# Side-chain changes in an antibody Fv modelled against a DUF6968 family protein

The site on this DUF6968 family protein from Burkholderiales poses a mixed chemical problem. Its strands and loops place arginines and a lysine among aromatic and aliphatic side chains, so a binder must accommodate positive charge while covering nonpolar surface. All structures and binding effects below came from prediction, not measurement, and are presumably reasonable estimates.

Target: MPRTALRRIIAKRTYDLAAESGTGSRPVTLAISEPQREPGSGSYRCFYRIAGLQYPVLRYAAGADAVQALLLATVNAASLLYTSDEWKQGRLTQHGSRNLDLPAISRVFGEAVPDKTLELVV

Starting Fv: VH: EVQLVESGGGLVQPGGSLRLSCAASGFTLRNYTIHWVRQAPGKGLEWVASINARSGSTSYADSVKGRFTISADTSKNTAYLQMNSLRAEDTAVYYCARDDHNGEDDDYIYLGGLHYWGQGTLVTVSS VL: DIQMTQSPSSLSASVGDRVTITCRASQSIEFALAWYQQKPGKAPKLLIYSADELYSGVPSRFSGSRSGTDFTLTISSLQPEDFATYYCQQYDSSPYTFGQGTKVEIK

Predicted starting complex, target first:
């Protein structure tokens, strides 16, 4: 079995998604994998998965090292969750709160810190 | 070492039924998703159905919904495609294939792709 | 359903040529795209997964790329064993549709 197609999950979290009918809920899961150095280039990729939304996500963030790739993956996952239709509709929560306990870009809730991290291309 | 062997193809009349088997060896079926992909003579590949062998969760192409049923028997390490109400356009070589994506794996993210394929079994639907 | 529009449907090329095959997805599939090679009478063989990840044992002359919903398979210097039909497949959401295929023939 080639191992290049597998990425070990190093962090997981589950959120609650209320049904549109108003009855019951189902899980939305965020999984973040171990950043891995790509052969030949020296850059790192950190894959993450969001399952349970209408539009499921499998993406990666790239970084100059494992820390940068992990941080960008986490910020990107937060952005996707906070901009999802499910969250905007108030259906996506953690223990009943719309605060998903992730690093949030302040622009989502108002302006406090510039949303320029990706523009720095660090 | 990993092998998938299809069987059960043959000649059948329109409206008839046929069951294909996909015998797996070299791996534990329960840990994977199995796909059926078909190819009509001289034509391209068409995805038909898939099953998560652990959960039993299934999906189907619109062209076969209501007529085909994919299933898995983990005790026999074998997946099946029950094909009912067969039509001439179902004539094809049917492949089973394994991806490395199991949506219920708590330890790994699989990046996808159909890594292993059987040799195919021919189904001919003709009067 | 997500349609995969593959082009060209066929091409003629000589050994040593650079060959480019494209697929366009009808909606976002992010990186959930695979490329397969198929020779007559054989099952398909995986070349590229996750849009740009080279499958183990596949020669480095093969590469994949993504720009939005446009995906490209490139063979940098075509070899005699590369004359085959190539397919893309999206696996972002069911049904997991294939492109129509591209036949690469000897010029």
């Amino acid at each position: 079995m080639p191992r290049t197609a597998l990425r070990r999950i190093i962090a997981k979290r589950t959120y609650d998604l209320a049904a549109e009918s108003g009855t019951g809920s189902r899980p939305v899961t965020l999984a973040i994998s171990e950043p891995q150095r790509e052969p030949g280039s020296g850059s790192y990729r950190c894959f993450y998965r969001i399952a349970g939304l209408q539009y499921p996500v499998l993406r990666y963030a790239a970084g100059a090292d494992a820390v940068q790739a992990l941080l960008l993956a986490t910020v990107n996952a937060a952005s996707l969750l906070y901009t999802s239709d499910e969250w905007k509709q108030g259906r996506l929560t953690q223990h009943g709160s719309r605060n998903l306990d992730l690093p949030a870009i302040s622009r989502v809730f108002g302006e406090a810190v510039p949303d320029k991290t990706l523009e720095l291309v660090v | 070492e990993v092998q998938l062997v299809e069987s059960g193809g043959g000649l059948v009349q329109p409206g008839g039924s046929l069951r294909l088997s996909c015998a797996a060896s070299g791996f534990t079926l329960r840990n994977y998703t199995i796909h059926w992909v078909r190819q009509a003579p001289g034509k391209g590949l068409e995805w038909v159905a898939s099953i998560n062998a652990r959960s039993g969760s299934t999906s189907y192409a619109d062209s076969v919904k209501g007529r085909f049923t994919i299933s898995a028997d983990t005790s026999k390490n074998t997946a099946y495609l029950q094909m009912n109400s067969l039509r001439a356009e179902d004539t094809a070589v049917y492949y089973c294939a394994r991806d490395d994506h199991n949506g219920e794996d708590d330890d790994y993210i699989y990046l996808g792709g159909l890594h292993y394929w059987g040799q195919g079994t021919l189904v001919t639907v003709s009067s | 359903d997500i349609q995969m529009t593959q082009s060209p449907s066929s091409l003629s090329a000589s050994v040593g040529d650079r060959v480019t095959i494209t697929c366009r997805a009808s909606q976002s599939i992010e990186f959930a795209l695979a490329w397969y090679q198929q020779k007559p009478g054989k099952a398909p063989k995986l070349l590229i997964y996750s849009a740009d990840e080279l499958y183990s044992g596949v020669p480095s002359r093969f590469s994949g790329s993504r720009s939005g919903t446009d995906f490209t398979l490139t063979i940098s210097s075509l070899q005699p064993e590369d004359f085959a039909t190539y397919y893309c497949q999206q696996y972002d959401s069911s049904p997991y549709t294939f492109g129509q295929g591209t036949k690469v023939e000897i010029k």

Numbering is sequential along each chain. Binder residues are marked VH or VL, and unmarked residues belong to the target.

## VL E30V + S50H

In the starting design, the first lead, VL Glu30 grazed Arg59 and VL Ser50 grazed Phe47. Predicted affinity was lower with these changes. The candidate could not be placed reliably, leaving it unclear whether lost charge or added bulk mattered.

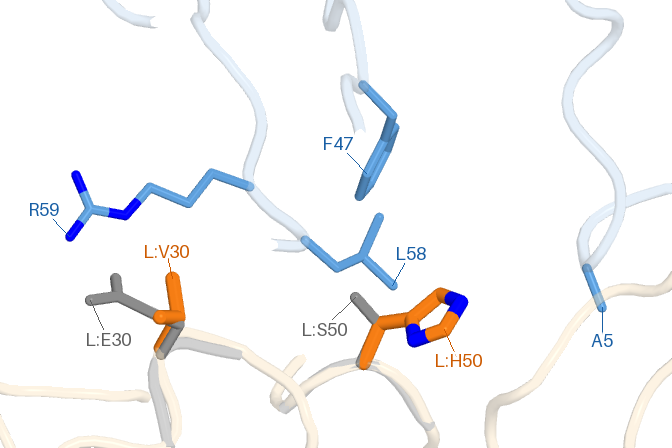
VL E30V + S50H overlaid on the lead's pose near Phe47 and Arg59, with old side chains gray, new ones orange and target residues blue. Only one of the repeated predictions is pictured each time, with dashes for its possible hydrogen bonds; the discussion ignores those that don't recur across predictions.

## VH L111F + VL S50G

VH Leu111 paired its backbone with Ala5 and lay against Ala5, Arg7 and Phe47, while VL Ser50 only brushed Phe47. The candidate was expected to be a weaker binder. Its pose was uncertain, although a rigid ring might fit poorly in the space that leucine filled.

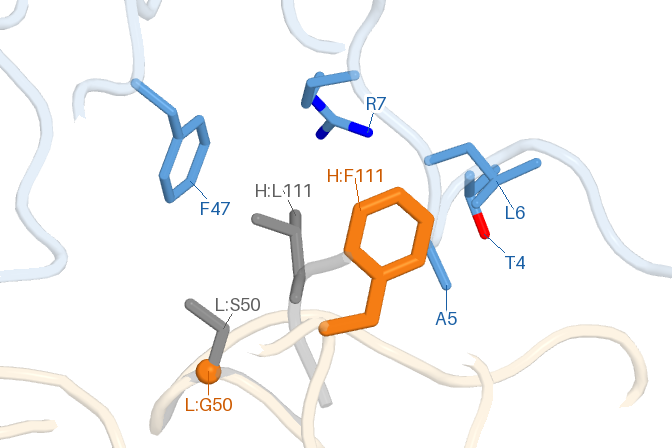
VH L111F + VL S50G overlaid on the lead's pose near Ala5, Arg7 and Phe47.

## VH D100Y + VL Y49W

VH Asp100 had marginal contact with Ala5. The framework residue VL Tyr49 rested on Thr4 and Ala5 and hydrogen-bonded to their backbone. This pair lowered predicted affinity. No dependable pose emerged, but tryptophan lacks the tyrosine hydroxyl, and either larger side chain could have crowded this segment.

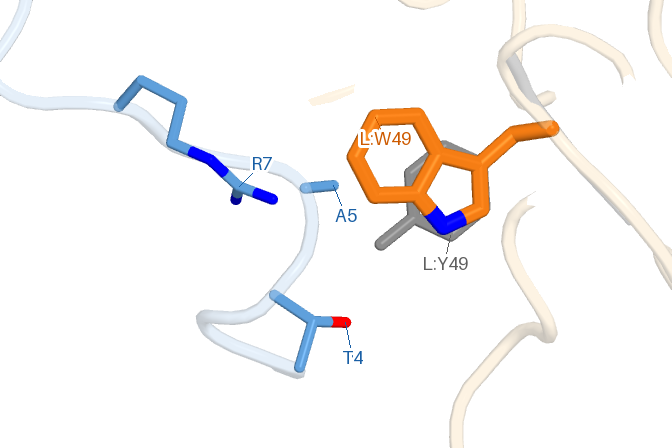
VL Y49W overlaid on the lead's pose near Thr4, Ala5 and Arg7.

## VL A32L + Y55E

VL Ala32 had no persistent target contact, and VL Tyr55 just reached Pro2. The candidate was expected to be a much stronger binder and became the current lead. VL Leu32 packed against Leu58, and VL Glu55 hydrogen-bonded to Thr4. VH His101 also met Leu58, and VH Gly103 gained a backbone hydrogen bond with Arg49. Both underused positions probably acquired suitable partners, one nonpolar and one polar, though their contributions could not be separated.

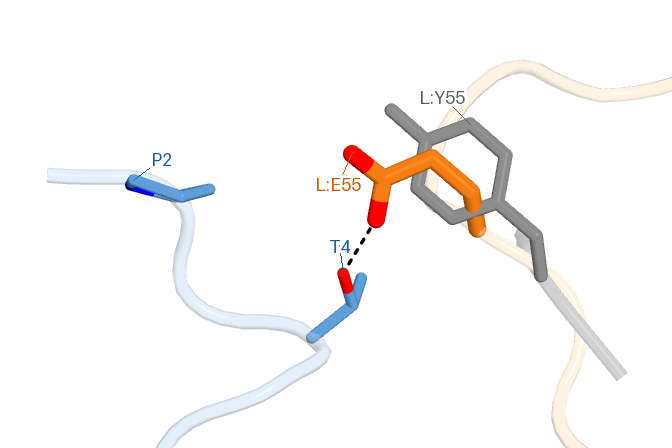
VL Y55E with Pro2 and Thr4.

## VH D106Q + VL E30Q

In the current lead, VH Asp106 made a salt bridge and a backbone hydrogen bond with Lys12, and VL Glu30 lay against Arg59 in another salt bridge. Predicted affinity was essentially unchanged, so the lead was kept. Each glutamine hydrogen-bonded to the same partner, the backbone bond survived, and VH Tyr108 gained packing on Arg7. Neutral polar contacts apparently could stand in for these ion pairs.

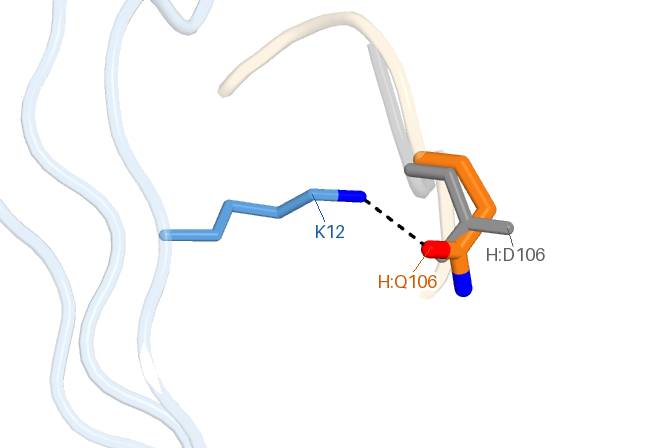
VH D106Q with Lys12.

## VH Y108W + VL Y49D

VH Tyr108 lay along Leu6 and Arg8, while VL Tyr49 held Thr4 and Ala5. Predicted affinity fell sharply. The complex was too uncertain to assign contacts, but aspartate would offer little of the tyrosine's packing surface or reach.

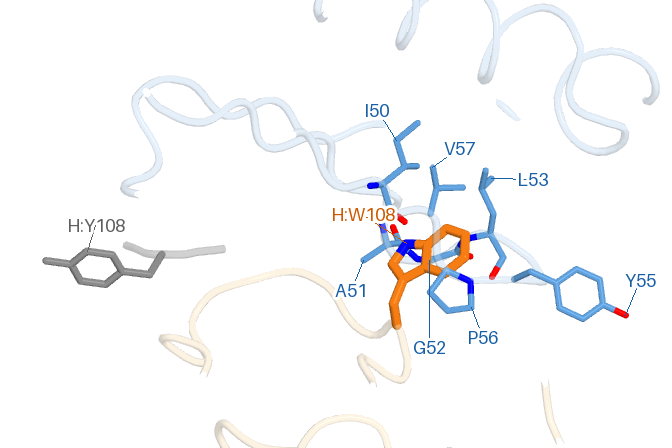
VH Y108W overlaid on the lead's pose, with Ile50, Leu53, Tyr55 and Pro56 among the residues drawn.

## VH Y108V + VL Y49T

The same two tyrosines, which contacted Leu6 and Arg8 from VH and Thr4 and Ala5 from VL, were replaced by short, branched residues. A much weaker binder was expected. Again no pose was reliable. Losing both rings could have loosened the hold on the target's N-terminal segment.

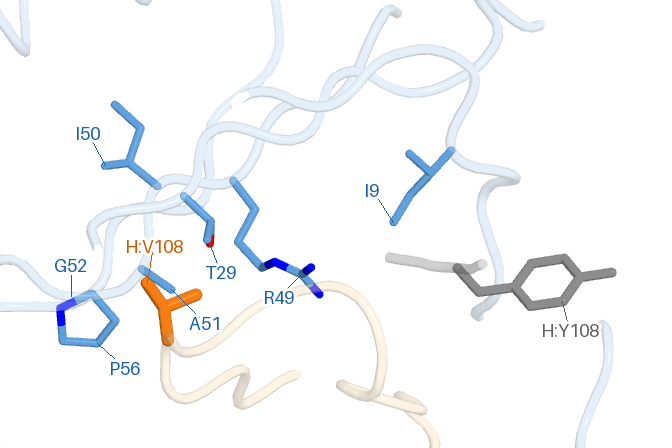
VH Y108V overlaid on the lead's pose, with Ile9, Arg49 and Pro56 among the residues drawn.

## VL F31L + L54G

VL Phe31 covered Phe47, Leu58, Arg59 and Tyr60, whereas VL Leu54 skimmed Thr4. Predicted affinity was higher, and this candidate became the current lead. VL Leu31 retained Arg59 and Tyr60, and VL Gly54 had no lasting contact. VH Asp100 gained packing on Leu6, VH Tyr108 packed on Arg7, and VL Tyr49 hydrogen-bonded to Arg7. The VH His101 and VH Gly103 contacts disappeared, as did VL Glu30 packing on Arg59. Smaller side chains may have let the interface resettle, but the contacts gave no clear explanation.

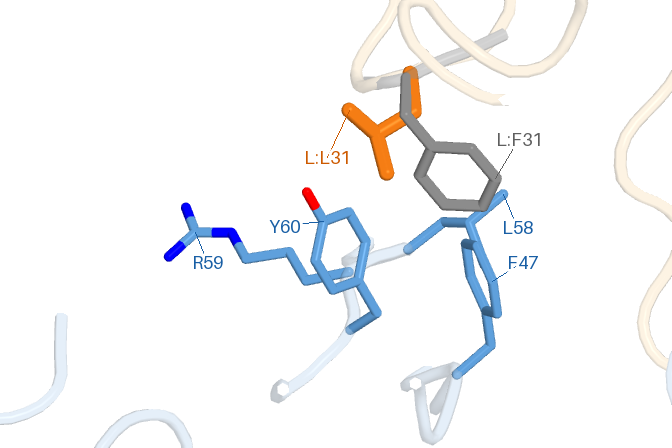
VL F31L with Phe47, Leu58, Arg59 and Tyr60, the earlier binder overlaid on the new pose.

## VH D105S + I109E

VH Asp105 made a backbone hydrogen bond with Arg49. VH Ile109 paired its backbone with Arg7 and nestled among Ile9, Ala31, Phe47, Tyr48 and Arg49. The candidate was expected to be a far weaker binder. It had no trustworthy pose, plausibly because burying a carboxylate in that largely nonpolar patch would be costly despite the nearby arginines.

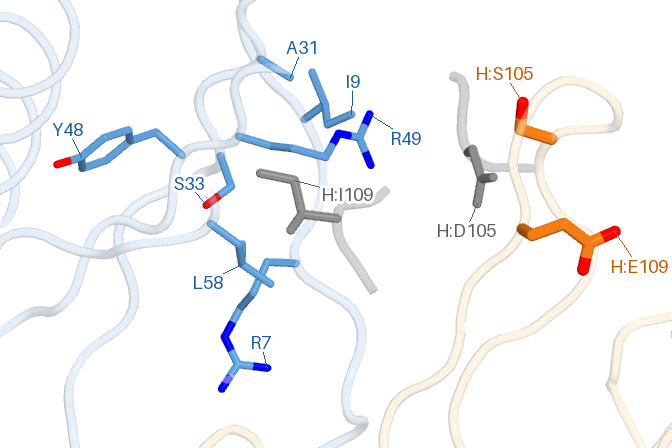
VH D105S + I109E overlaid on the lead's pose near Ile9, Ala31, Tyr48 and Arg49.

## VH E104D + D106E

VH Glu104 had no regular target partner, and VH Asp106 now made only its backbone hydrogen bond with Lys12. Predicted affinity rose, making this candidate the current lead. VH Glu106 kept that bond and added a salt bridge to Lys12, while VH Asp104 stayed unengaged. Packing of VH Asp100 on Leu6 and VH Tyr108 on Arg7 was lost. The longer acid may have reached the lysine more easily, although the change at VH 104 could also have contributed.

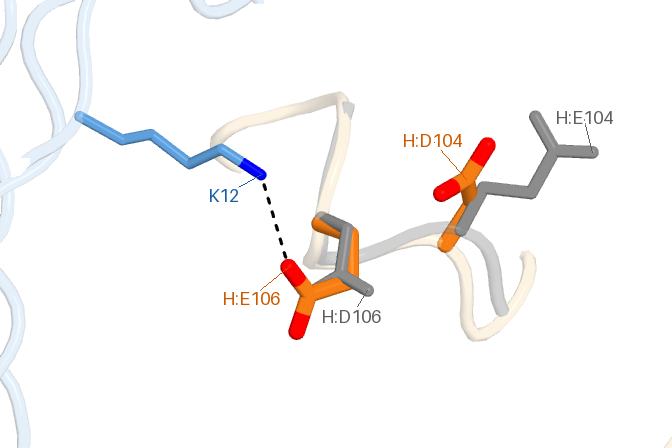
VH E104D + D106E with Lys12.

## VH D107T + VL D52S

VH Asp107 paired its backbone with Ile9. VL Asp52 formed a salt bridge with Arg45 and both packed on and hydrogen-bonded to Tyr60. The result was expected to be a weaker binder. VH Thr107 preserved the pairing, but VL Ser52 made only hydrogen bonds with Arg45 and left Tyr60. VL Tyr49 and VL Gly54 gained bonds to Arg3, while the VL Tyr49 bond to Thr4 and VH Leu111 packing on Leu58 vanished. The new bonds probably did not repay these losses.

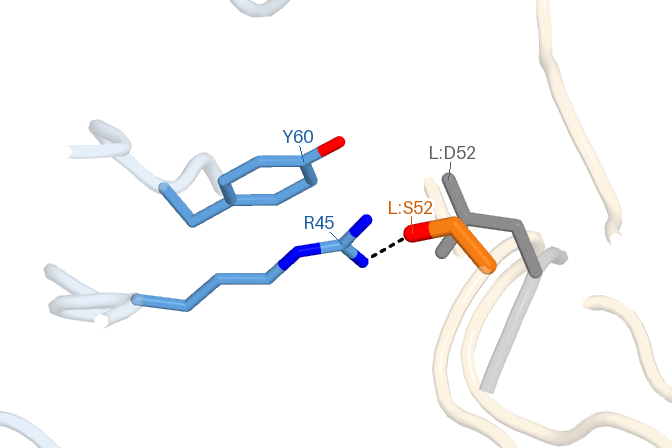
VL D52S with Arg45 and Tyr60.

## VL S50T + S56M

VL Ser50 and VL Ser56 made glancing contacts with Phe47 and Pro2, respectively. Predicted affinity was far lower. VL Thr50 packed on Phe47 and VL Met56 brushed Arg3, but VH Glu106 lost its backbone bond with Lys12 and VL Leu31 left Arg59. These modest differences did not readily explain so large a drop.

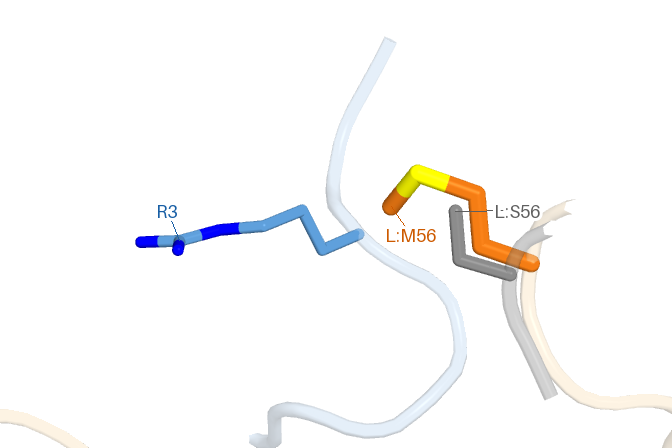
VL S56M with Arg3, the earlier binder overlaid on the new pose.

## VH E106W + VL E53Y

VH Glu106 engaged Lys12. VL Glu53 formed salt bridges with Arg7 and Arg45 and packed on Phe47, though it lay near the like-charged Glu38. The candidate was expected to be a much weaker binder. VH Trp106 packed on Lys12 and kept the backbone bond, but VL Tyr53 scarcely reached either arginine. VH Tyr108 lost a backbone bond with Arg49, and VH His115 left Ala5. Unlike the earlier glutamines, these rings replaced salt bridges with no side-chain hydrogen bonds, which likely outweighed any relief of repulsion.

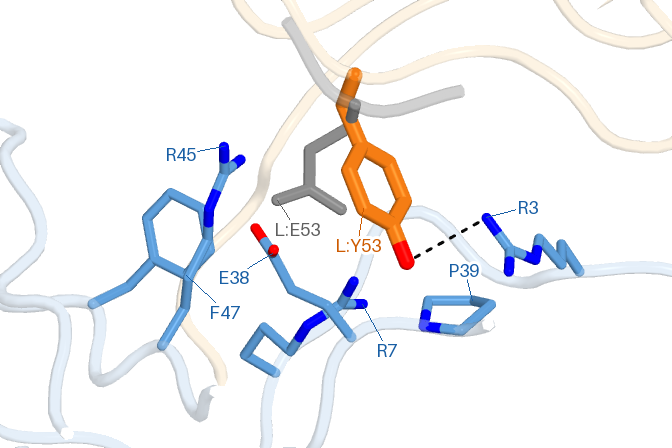
VL E53Y with Arg7, Glu38, Arg45 and Phe47.

## VH N102F + VL Y49F

VH Asn102 lightly touched Leu6. VL Tyr49 packed on Thr4 and Ala5 and hydrogen-bonded to the Thr4 backbone. Predicted affinity dropped steeply. VH Phe102 packed on Leu6, but VL Phe49 retained only Ala5. Every candidate lacking VL Tyr49 had fared worse, suggesting that its ring and hydroxyl worked together, although each carried a second change.

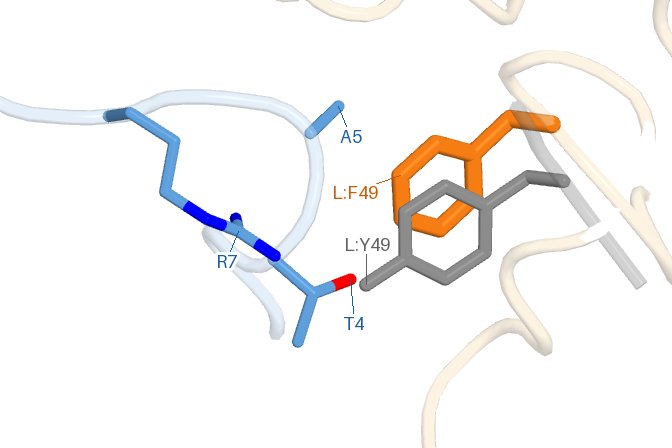
VL Y49F with Thr4, Ala5 and Arg7.

## VH D100E + D107G

VH Asp100 rested against Ala5, and VH Asp107 paired its backbone with Ile9. A considerably weaker binder was expected. VH Gly107 kept the pairing, but VH Glu100 barely reached Ala5 and the pose shifted. VH Asp105 lost its bond with Arg49, and VH Glu106 lost both interactions with Lys12. Glycine may have loosened the loop, or the longer glutamate may have displaced it.

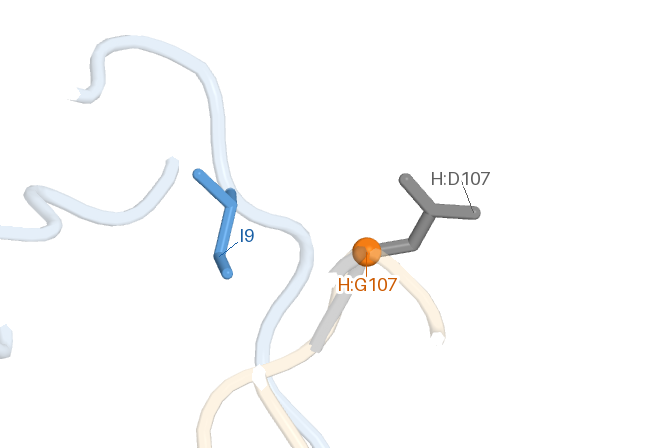
VH D107G with Ile9.

## The resulting design

The best design carried VH E104D + D106E and VL F31L + A32L + L54G + Y55E. Its interface was modelled confidently, and its predicted affinity was much higher than at the start.

Final Fv: VH: EVQLVESGGGLVQPGGSLRLSCAASGFTLRNYTIHWVRQAPGKGLEWVASINARSGSTSYADSVKGRFTISADTSKNTAYLQMNSLRAEDTAVYYCARDDHNGDDEDYIYLGGLHYWGQGTLVTVSS VL: DIQMTQSPSSLSASVGDRVTITCRASQSIELLLAWYQQKPGKAPKLLIYSADEGESGVPSRFSGSRSGTDFTLTISSLQPEDFATYYCQQYDSSPYTFGQGTKVEIK

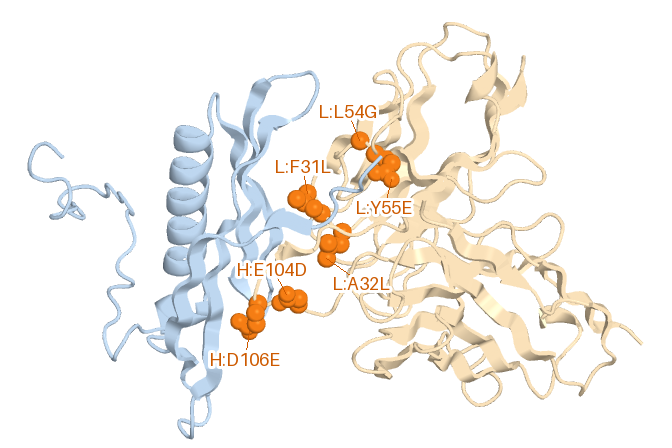
The final complex, with the target pale blue, the binder pale orange and side chains differing from the start as orange spheres.

## What the predictions favored

CDR-H3 formed the core, with VH Asp107, VH Ile109 and VH Leu111 pairing their backbones with Ile9, Arg7 and Ala5. The predictions favored aliphatic side chains at VH 109 and 111, tyrosine at VH 108 along Leu6 and Arg8, and tyrosine at VL 49 against Thr4 and Ala5. Leucines at VL 31 and 32 suited the surface around Leu58.

Acids were favored at VL 52 and 53, facing Arg45 and Arg7. Glutamate suited VH 106 beside Lys12 and VL 30 beside Arg59, although glutamines were tolerated there in an earlier lead.

The predictions argued against charge at VH 109, glycine at VH 107, aromatic replacements for the salt-bridging acids, and substitutions at VL 49 or 50. Because all changes came in pairs, each single-position preference remained an inference.